Biochemist: The target is a DUF1893 domain-containing protein from Eubacteriales, possibly just one domain of it: MDLLEQAKKALEAEGVTFAAVSSCGEKKTSQKKGIAPMMEILAECPDFLQGAAVADQVIGKAAAFLLRKGGAKYLYAKIISEHALETLQNSGIAVSYGTKVPYIINRNKDGMCPMEQTVLSVTDVEEAYGKLQEKLRELSGRN

The starting nanobody, numbered sequentially, is: DVQLVESGGGLVQPGGSLRLSCAASESIAGIKALAWYRQGPGEQRELVAVIFSSGKTLYADSVKGRFTISRDNAKNMVYLLMSNLRPEDTAVYYCNRLFAEPWGQGTQVTVSS

Folding the sequences together gives this model.
């Protein structure tokens, strides 16, 4: 079973929102929403995503930047935004998806996801990463 | 879960109009977001329009200004009014709660001269 099929199968488990299989076959899964799973991996084990396959329920532009920063090779997203697709264009990441959407809708279902907004005009991966770290601190109420 | 059944598709000439209907098996008054999606031949599914319980709407750029989503809570109906149709609008159209599964059978829209 290839890396991407392993990640997709792991995503099928109840409550799982994120699954990644490293280039050497190590698997990480999460039930956390948004960019939290990848932010934690990048902080705690930065090389894990290099060459990895990732399967996720929802991929927006913020998550797309994190995939590029981590060096992922394969992505499956059940839902992907047009902004994420643009961000992944020419990145070397092989992208597949179930449903394309104009942008990731926020949890209140009345506008754009705050993370999508935060990086909407960003083109640089390291700038995006820094802005996303800052935004997460702001939303948690910590500095 | 609420069952949603699409209808109103058909064959239409470029520049024409159609109204798609989506009948719900239960009240939609409490449903926060209802949507229309489409999947063209050999293509992946895309979100076309959303109507929120607040009345706010969202459209894909490819249909903005040509398509109008509406809901009638009293009749448990969701509609998609499509104007100035183009061949690239040819697809099976699906109605659902926003990001919900499973998908219904959909209704085929074919825009062809």
């Amino acid at each position: 079973m290839d890396l991407l099929e392993q990640a997709k199968k792991a995503l099928e488990a109840e409550g799982v929102t994120f699954a990644a299989v490293s280039s050497c076959g190590e698997k990480k899964t999460s039930q956390k929403k948004g960019i939290a799973p990848m932010m934690e991996i990048l902080a705690e084990c930065p090389d894990f995503l290099q060459g990895a396959a990732v399967a996720d329920q929802v991929i927006g532009k913020a998550a797309a930047f994190l995939l590029r920063k981590g060096g992922a090779k394969y992505l499956y997203a059940k839902i992907i935004s047009e902004h994420a697709l643009e961000t992944l264009q020419n990145s070397g990441i092989a992208v597949s998806y179930g449903t394309k959407v104009p942008y990731i809708i926020n949890r209140n279902k009345d506008g754009m996801c705050p993370m999508e907004q935060t990086v909407l005009s960003v083109t640089d991966v390291e700038e995006a990463y820094g802005k996303l770290q800052e935004k997460l601190r702001e939303l948690s109420g910590r500095n | 879960d609420v069952q949603l059944v699409e209808s109103g598709g058909g064959l239409v000439q470029p520049g024409g109009s159609l109204r798609l209907s989506c009948a719900a098996s239960e009240s939609i008054a409490g449903i926060k977001a209802l949507a229309w999606y489409r999947q063209g031949p050999g293509e992946q599914r895309e979100l076309v329009a959303v109507i929120f319980s607040s009345g706010k709407t969202l459209y894909a750029d490819s249909v903005k200004g040509r398509f109008t989503i509406s809901r009638d809570n009293a009749k448990n109906m969701v509609y998609l009014l499509m104007s100035n149709l183009r061949p690239e609008d040819t697809a099976v159209y699906y109605c659902n709660r926003l990001f919900a599964e499973p998908w219904g059978q959909g209704t085929q829209v074919t825009v062809s001269s």

Structural biologist: Every structure and outcome here comes from computational prediction rather than measurement.

Biochemist: The first variant changes phenylalanine 99 to leucine and glutamate 101 to tyrosine, both in CDR3. Phe99 packs against the target's Ile79, Val101 and Ile105, and Glu101 forms a salt bridge with its Lys78. Will the target be bound less tightly?

Structural biologist: Yes, less tightly in the prediction, with no reliable pose. Tyrosine cannot keep the salt bridge, which may matter, but neither mutation is isolated.

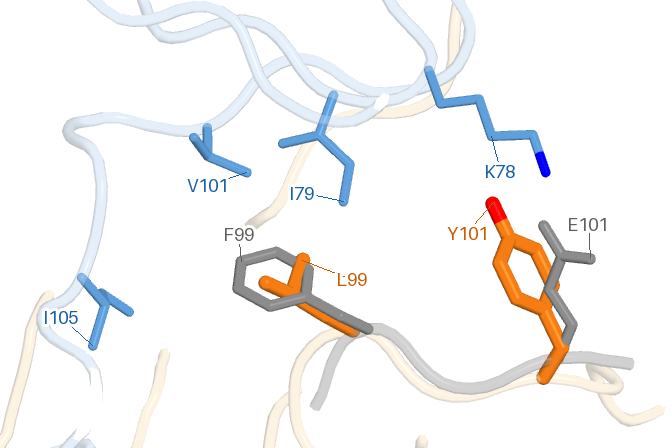
Phenylalanine 99 to leucine and glutamate 101 to tyrosine near Lys78, Ile79, Val101 and Ile105, with old side chains gray, new ones orange and target residues blue. Dashes in these pictures mark polar contacts in a single prediction; the discussion ignores those that don't recur across predictions.

Biochemist: In CDR2, Leu58 rests on the target's Pro102, Tyr103 and Ile105. Give me a call on leucine 58 to arginine: keep, cut or indifferent?

Structural biologist: Cut; predicted binding worsens greatly, and the placement becomes uncertain. A long, charged side chain probably suits that nonpolar patch poorly.

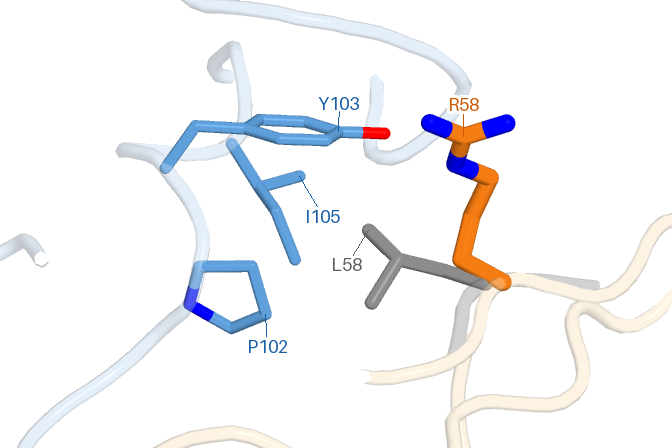
Leucine 58 to arginine, overlaid on the earlier pose, beside target Pro102, Tyr103 and Ile105.

Biochemist: Predict how leucine 58 to methionine with valine 50 to leucine affects complex formation. Val50, also in CDR2, has no consistent target contact.

Structural biologist: It is predicted to be strongly favoured, making this the current lead. Met58 keeps all three of leucine's partners, and Leu50 reaches the target's Ile105 as Phe99 loses it. The pair may fit this hydrophobic surface more snugly, though I can't divide the credit.

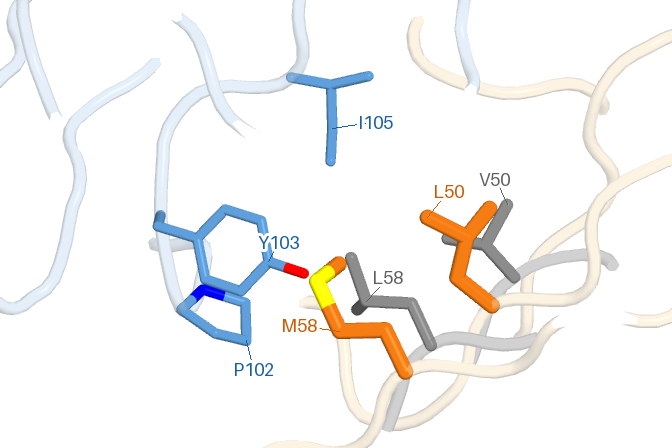
Leucine 58 to methionine and valine 50 to leucine near target Pro102, Tyr103 and Ile105.

Biochemist: Leu98 in CDR3 also lies against that Ile105. How does binding shift, if at all, with leucine 98 to valine?

Structural biologist: Predicted binding shifts upward, so valine stays. Val98 still touches the target's Ile105, which Phe99 regains while Leu50 and Met58 let go, and framework Arg45 now packs against target Thr99. The shorter side chain may let the interface settle differently.

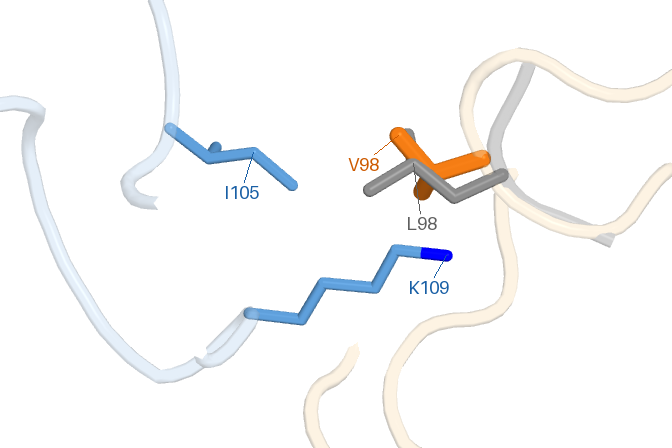
Leucine 98 to valine beside target Ile105 and Lys109.

Biochemist: Met58 now covers the target's Pro102 and Tyr103. Does methionine 58 to histidine leave binding better or worse than the current lead?

Structural biologist: Worse, as modelled. Histidine touches the same pair, and Phe99 adds target Ile104, but a rigid, polar ring probably matches the patch less well than flexible methionine.

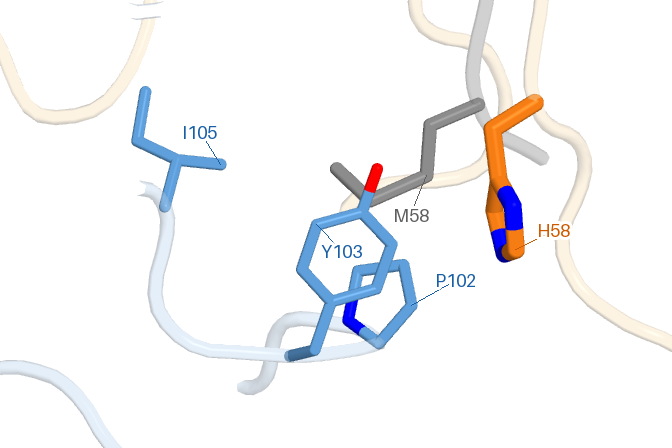
Methionine 58 to histidine near target Pro102, Tyr103 and Ile105.

Biochemist: Phe52 in CDR2 lies against the target's Ile105, Lys109 and Asp110, and Phe99 against its Ile79 and Ile105. Is changing both phenylalanines to leucine an upgrade?

Structural biologist: No, it's a large predicted downgrade, with no dependable pose. Losing Phe52's broad ring against that loop could be responsible, but both mutations arrive together.

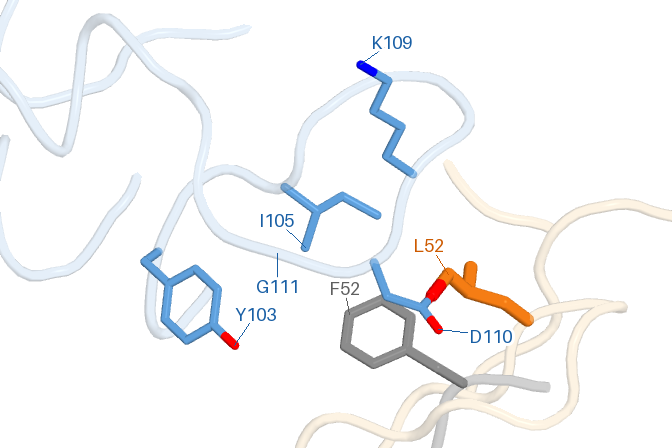
Phenylalanine 52 to leucine beside target Tyr103, Ile105 and Lys109 to Gly111.

Biochemist: Lys32 in CDR1 leans on the target's Lys109. Is the target held less tightly after lysine 32 to tyrosine plus phenylalanine 99 to tryptophan?

Structural biologist: Yes, the prediction is weaker. Tyr32 hydrogen-bonds to the target backbone at Asn106 and Lys109, and Trp99 adds target Val58 and Arg107, while Phe52 loses Lys109. The extra contacts bring no gain, perhaps because the larger rings disturb the existing fit.

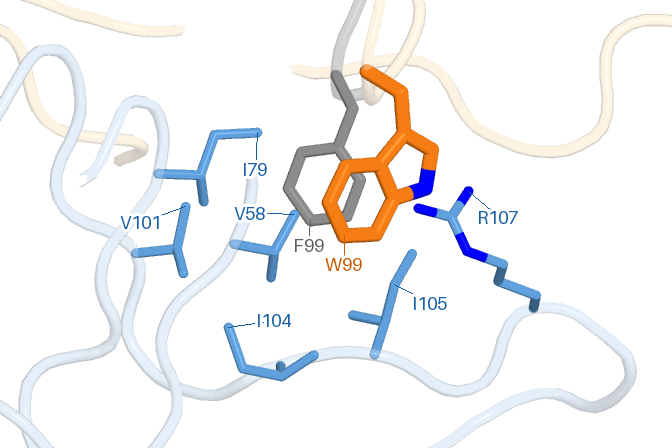
Phenylalanine 99 to tryptophan among target Val58, Ile79, Val101, Ile104, Ile105 and Arg107.

Biochemist: Tyr59 in CDR2 only grazes the target's Pro102. Keep, cut or indifferent on tyrosine 59 to histidine with phenylalanine 99 to leucine?

Structural biologist: Indifferent; predicted binding is flat, and the current lead stands. His59 is just as peripheral, and Leu99 keeps target Ile79 but loses Ile105. The ring at 99 looks dispensable, which casts suspicion on the other mutations in the earlier Leu99 variants.

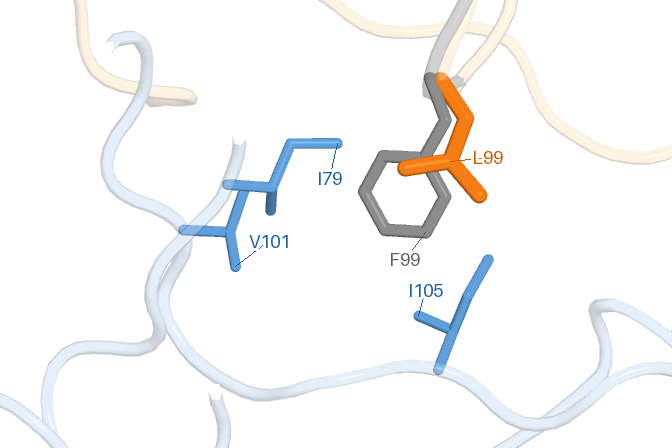
Phenylalanine 99 to leucine near target Ile79, Val101 and Ile105.

Biochemist: Val98 and Phe99 share the target's Ile105. What do valine 98 to leucine and phenylalanine 99 to glycine do to complex formation?

Structural biologist: It is predicted to be strongly disfavoured. Leu98 touches target Ile105 and Lys109, while Gly99 makes no lasting contact. This reverses an earlier gain, and glycine may also loosen CDR3.

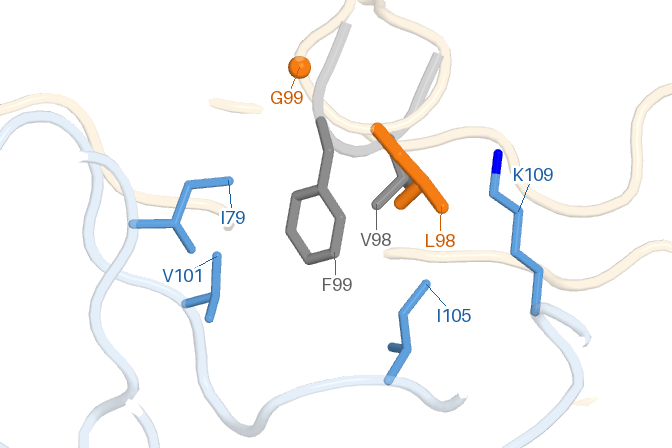
Valine 98 to leucine and phenylalanine 99 to glycine near target Ile79, Val101, Ile105 and Lys109.

Biochemist: Back at Met58, over the target's Pro102 and Tyr103, which way does methionine 58 to tryptophan shift binding?

Structural biologist: Sharply downward in the prediction, without a trustworthy pose. Tryptophan is probably too bulky; together with arginine and histidine, it suggests this site prefers a moderate, flexible, nonpolar side chain.

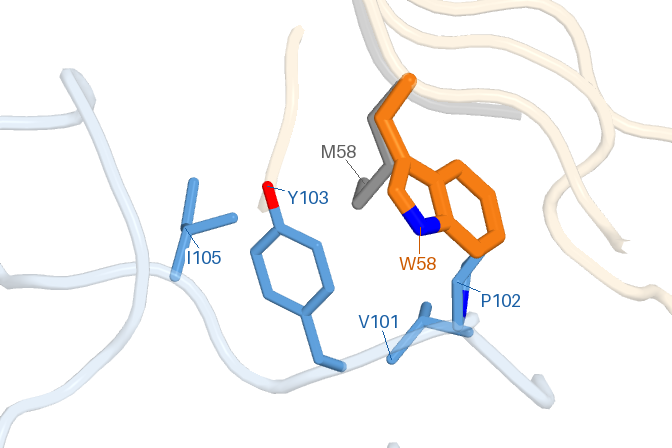
Methionine 58 to tryptophan, overlaid on the earlier pose, near target Val101, Pro102, Tyr103 and Ile105.

Biochemist: Lys56 in CDR2 just brushes the target's Asp110 and Gly111. Is lysine 56 to serine better or worse?

Structural biologist: Neither; computed binding looks about equal, so lysine stays. Serine makes no regular contact, but there seems little to lose in this design.

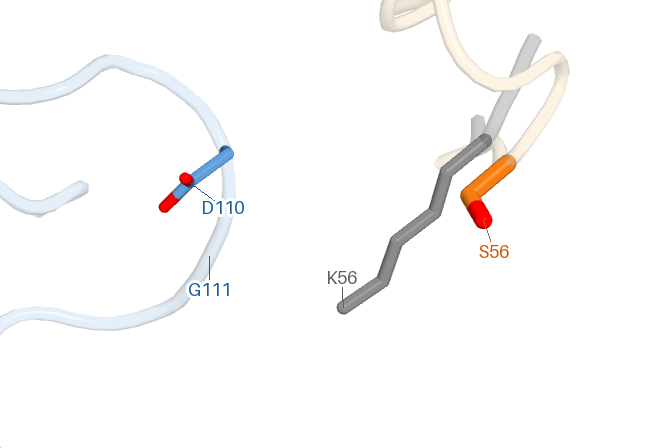
Lysine 56 to serine near target Asp110 and Gly111.

Biochemist: Phe99 still sits against the target's Ile79 and Ile105. Is phenylalanine 99 to aspartate an upgrade?

Structural biologist: Yes, a predicted upgrade, and it becomes the current lead. Asp99 only skims target Ile79 and Lys109, but Val98 gains a backbone hydrogen bond to Lys109. A small acidic residue may help CDR3 settle beside that lysine, although no salt bridge appears.

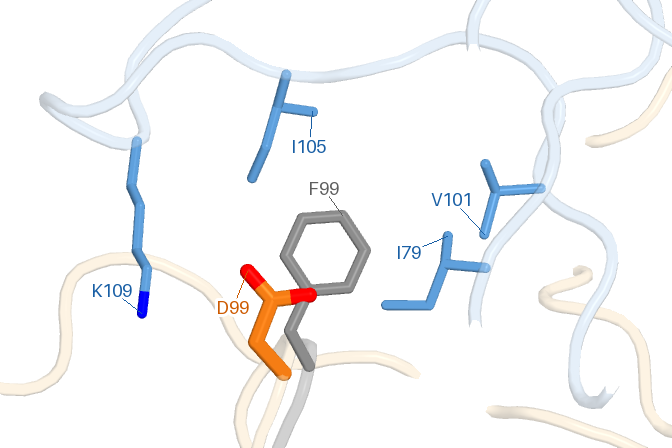
Phenylalanine 99 to aspartate near target Ile79, Val101, Ile105 and Lys109.

Biochemist: With Lys32 resting on the target's Lys109, does lysine 32 to asparagine loosen binding?

Structural biologist: Yes, it is predicted to. Asn32 keeps that contact and adds a hydrogen bond to the backbone of target Asn108, so the contacts don't explain the loss.

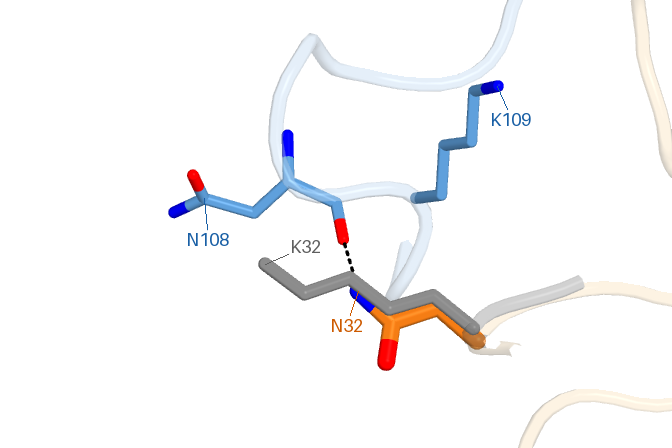
Lysine 32 to asparagine beside target Asn108 and Lys109.

Biochemist: Lys56 remains at the fringe of the target's Asp110 and Gly111. What's your call on lysine 56 to serine, now with Asp99 present?

Structural biologist: Cut; this time predicted binding worsens greatly. Serine again has no stable contact, and framework Asp61 comes near the target's like-charged Glu86. Losing a positive charge may cost more once Asp99 has added a negative one, but that is tentative.

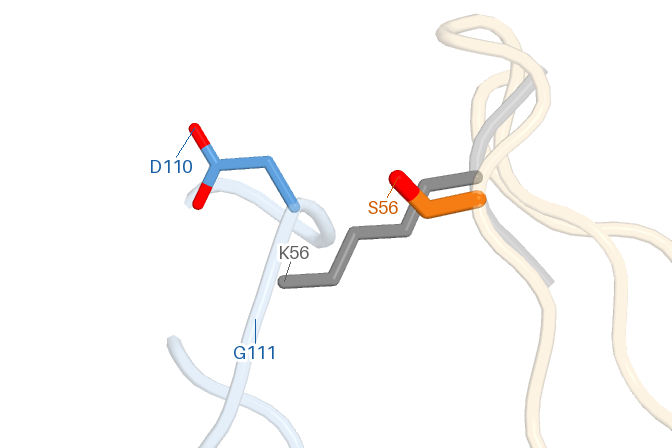
Lysine 56 to serine in the Asp99 design, near target Asp110 and Gly111.

Biochemist: Phe52 spans the target's Ile105, Lys109 and Asp110. Predict the effect of phenylalanine 52 to tryptophan on complex formation.

Structural biologist: It is predicted to be heavily disfavoured. Trp52 keeps those partners and even hydrogen-bonds to the Lys109 backbone. The contacts offer no explanation, though the larger ring may strain the fit.

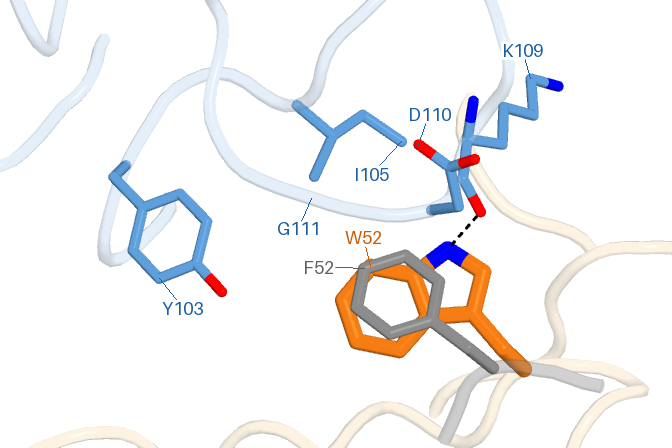
Phenylalanine 52 to tryptophan beside target Tyr103, Ile105 and Lys109 to Gly111.

Biochemist: Asp99 has only glancing contact with the target's Ile79 and Lys109. How does aspartate 99 to isoleucine shift binding?

Structural biologist: Downward, as modelled. Ile99 packs against Ile79, but Val98 loses its hydrogen bond to Lys109, and Glu101 its salt bridge to target Lys78. Supporting those polar links seems to matter more than hydrophobic packing here.

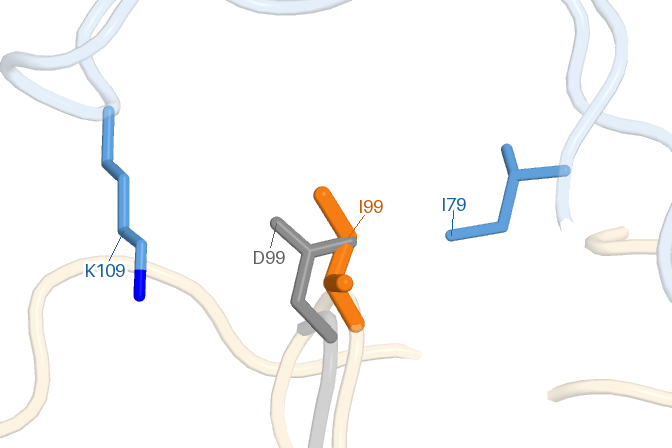
Aspartate 99 to isoleucine near target Ile79 and Lys109.

Biochemist: Which design comes out best overall?

Structural biologist: The one carrying Leu50, Met58, Val98 and Asp99. It has a confidently modelled interface and is predicted to bind far better than the start. Its sequence is: DVQLVESGGGLVQPGGSLRLSCAASESIAGIKALAWYRQGPGEQRELVALIFSSGKTMYADSVKGRFTISRDNAKNMVYLLMSNLRPEDTAVYYCNRVDAEPWGQGTQVTVSS

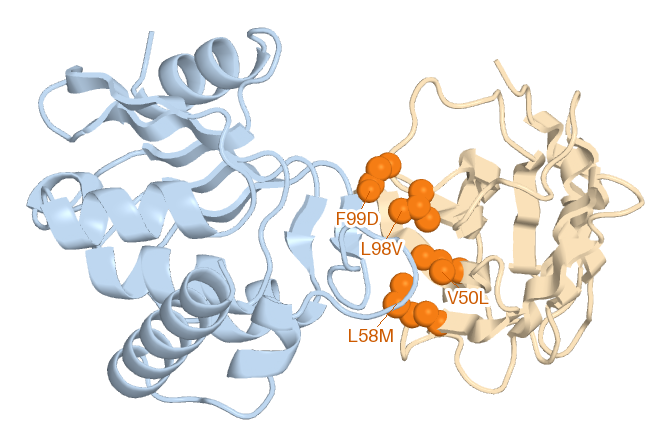
The final complex, with the target pale blue, the binder pale orange and side chains that differ from the start as orange spheres.

Biochemist: So what does this target want from a binder?

Structural biologist: The modelled interface rests on framework residues that these variants leave untested. Tyr37 and Gln44 through Leu47 lie along the target's Tyr97 to Pro102, with backbone hydrogen bonds and a salt bridge from Glu46 to target Lys100.

Around that, the predictions favour flexible, nonpolar methionine at 58 over the target's Pro102 and Tyr103, introduced together with Leu50, and phenylalanine at 52 against its Ile105, Lys109 and Asp110. In CDR3 they favour compact valine at 98, aspartate at 99 and probably Glu101 facing target Lys78. They also favour keeping the lysines at 32 and 56, the latter especially with Asp99 present. They disfavour charged or ring-bearing residues at 58, tryptophan at 52, and trading CDR3's polar links for hydrophobic contact.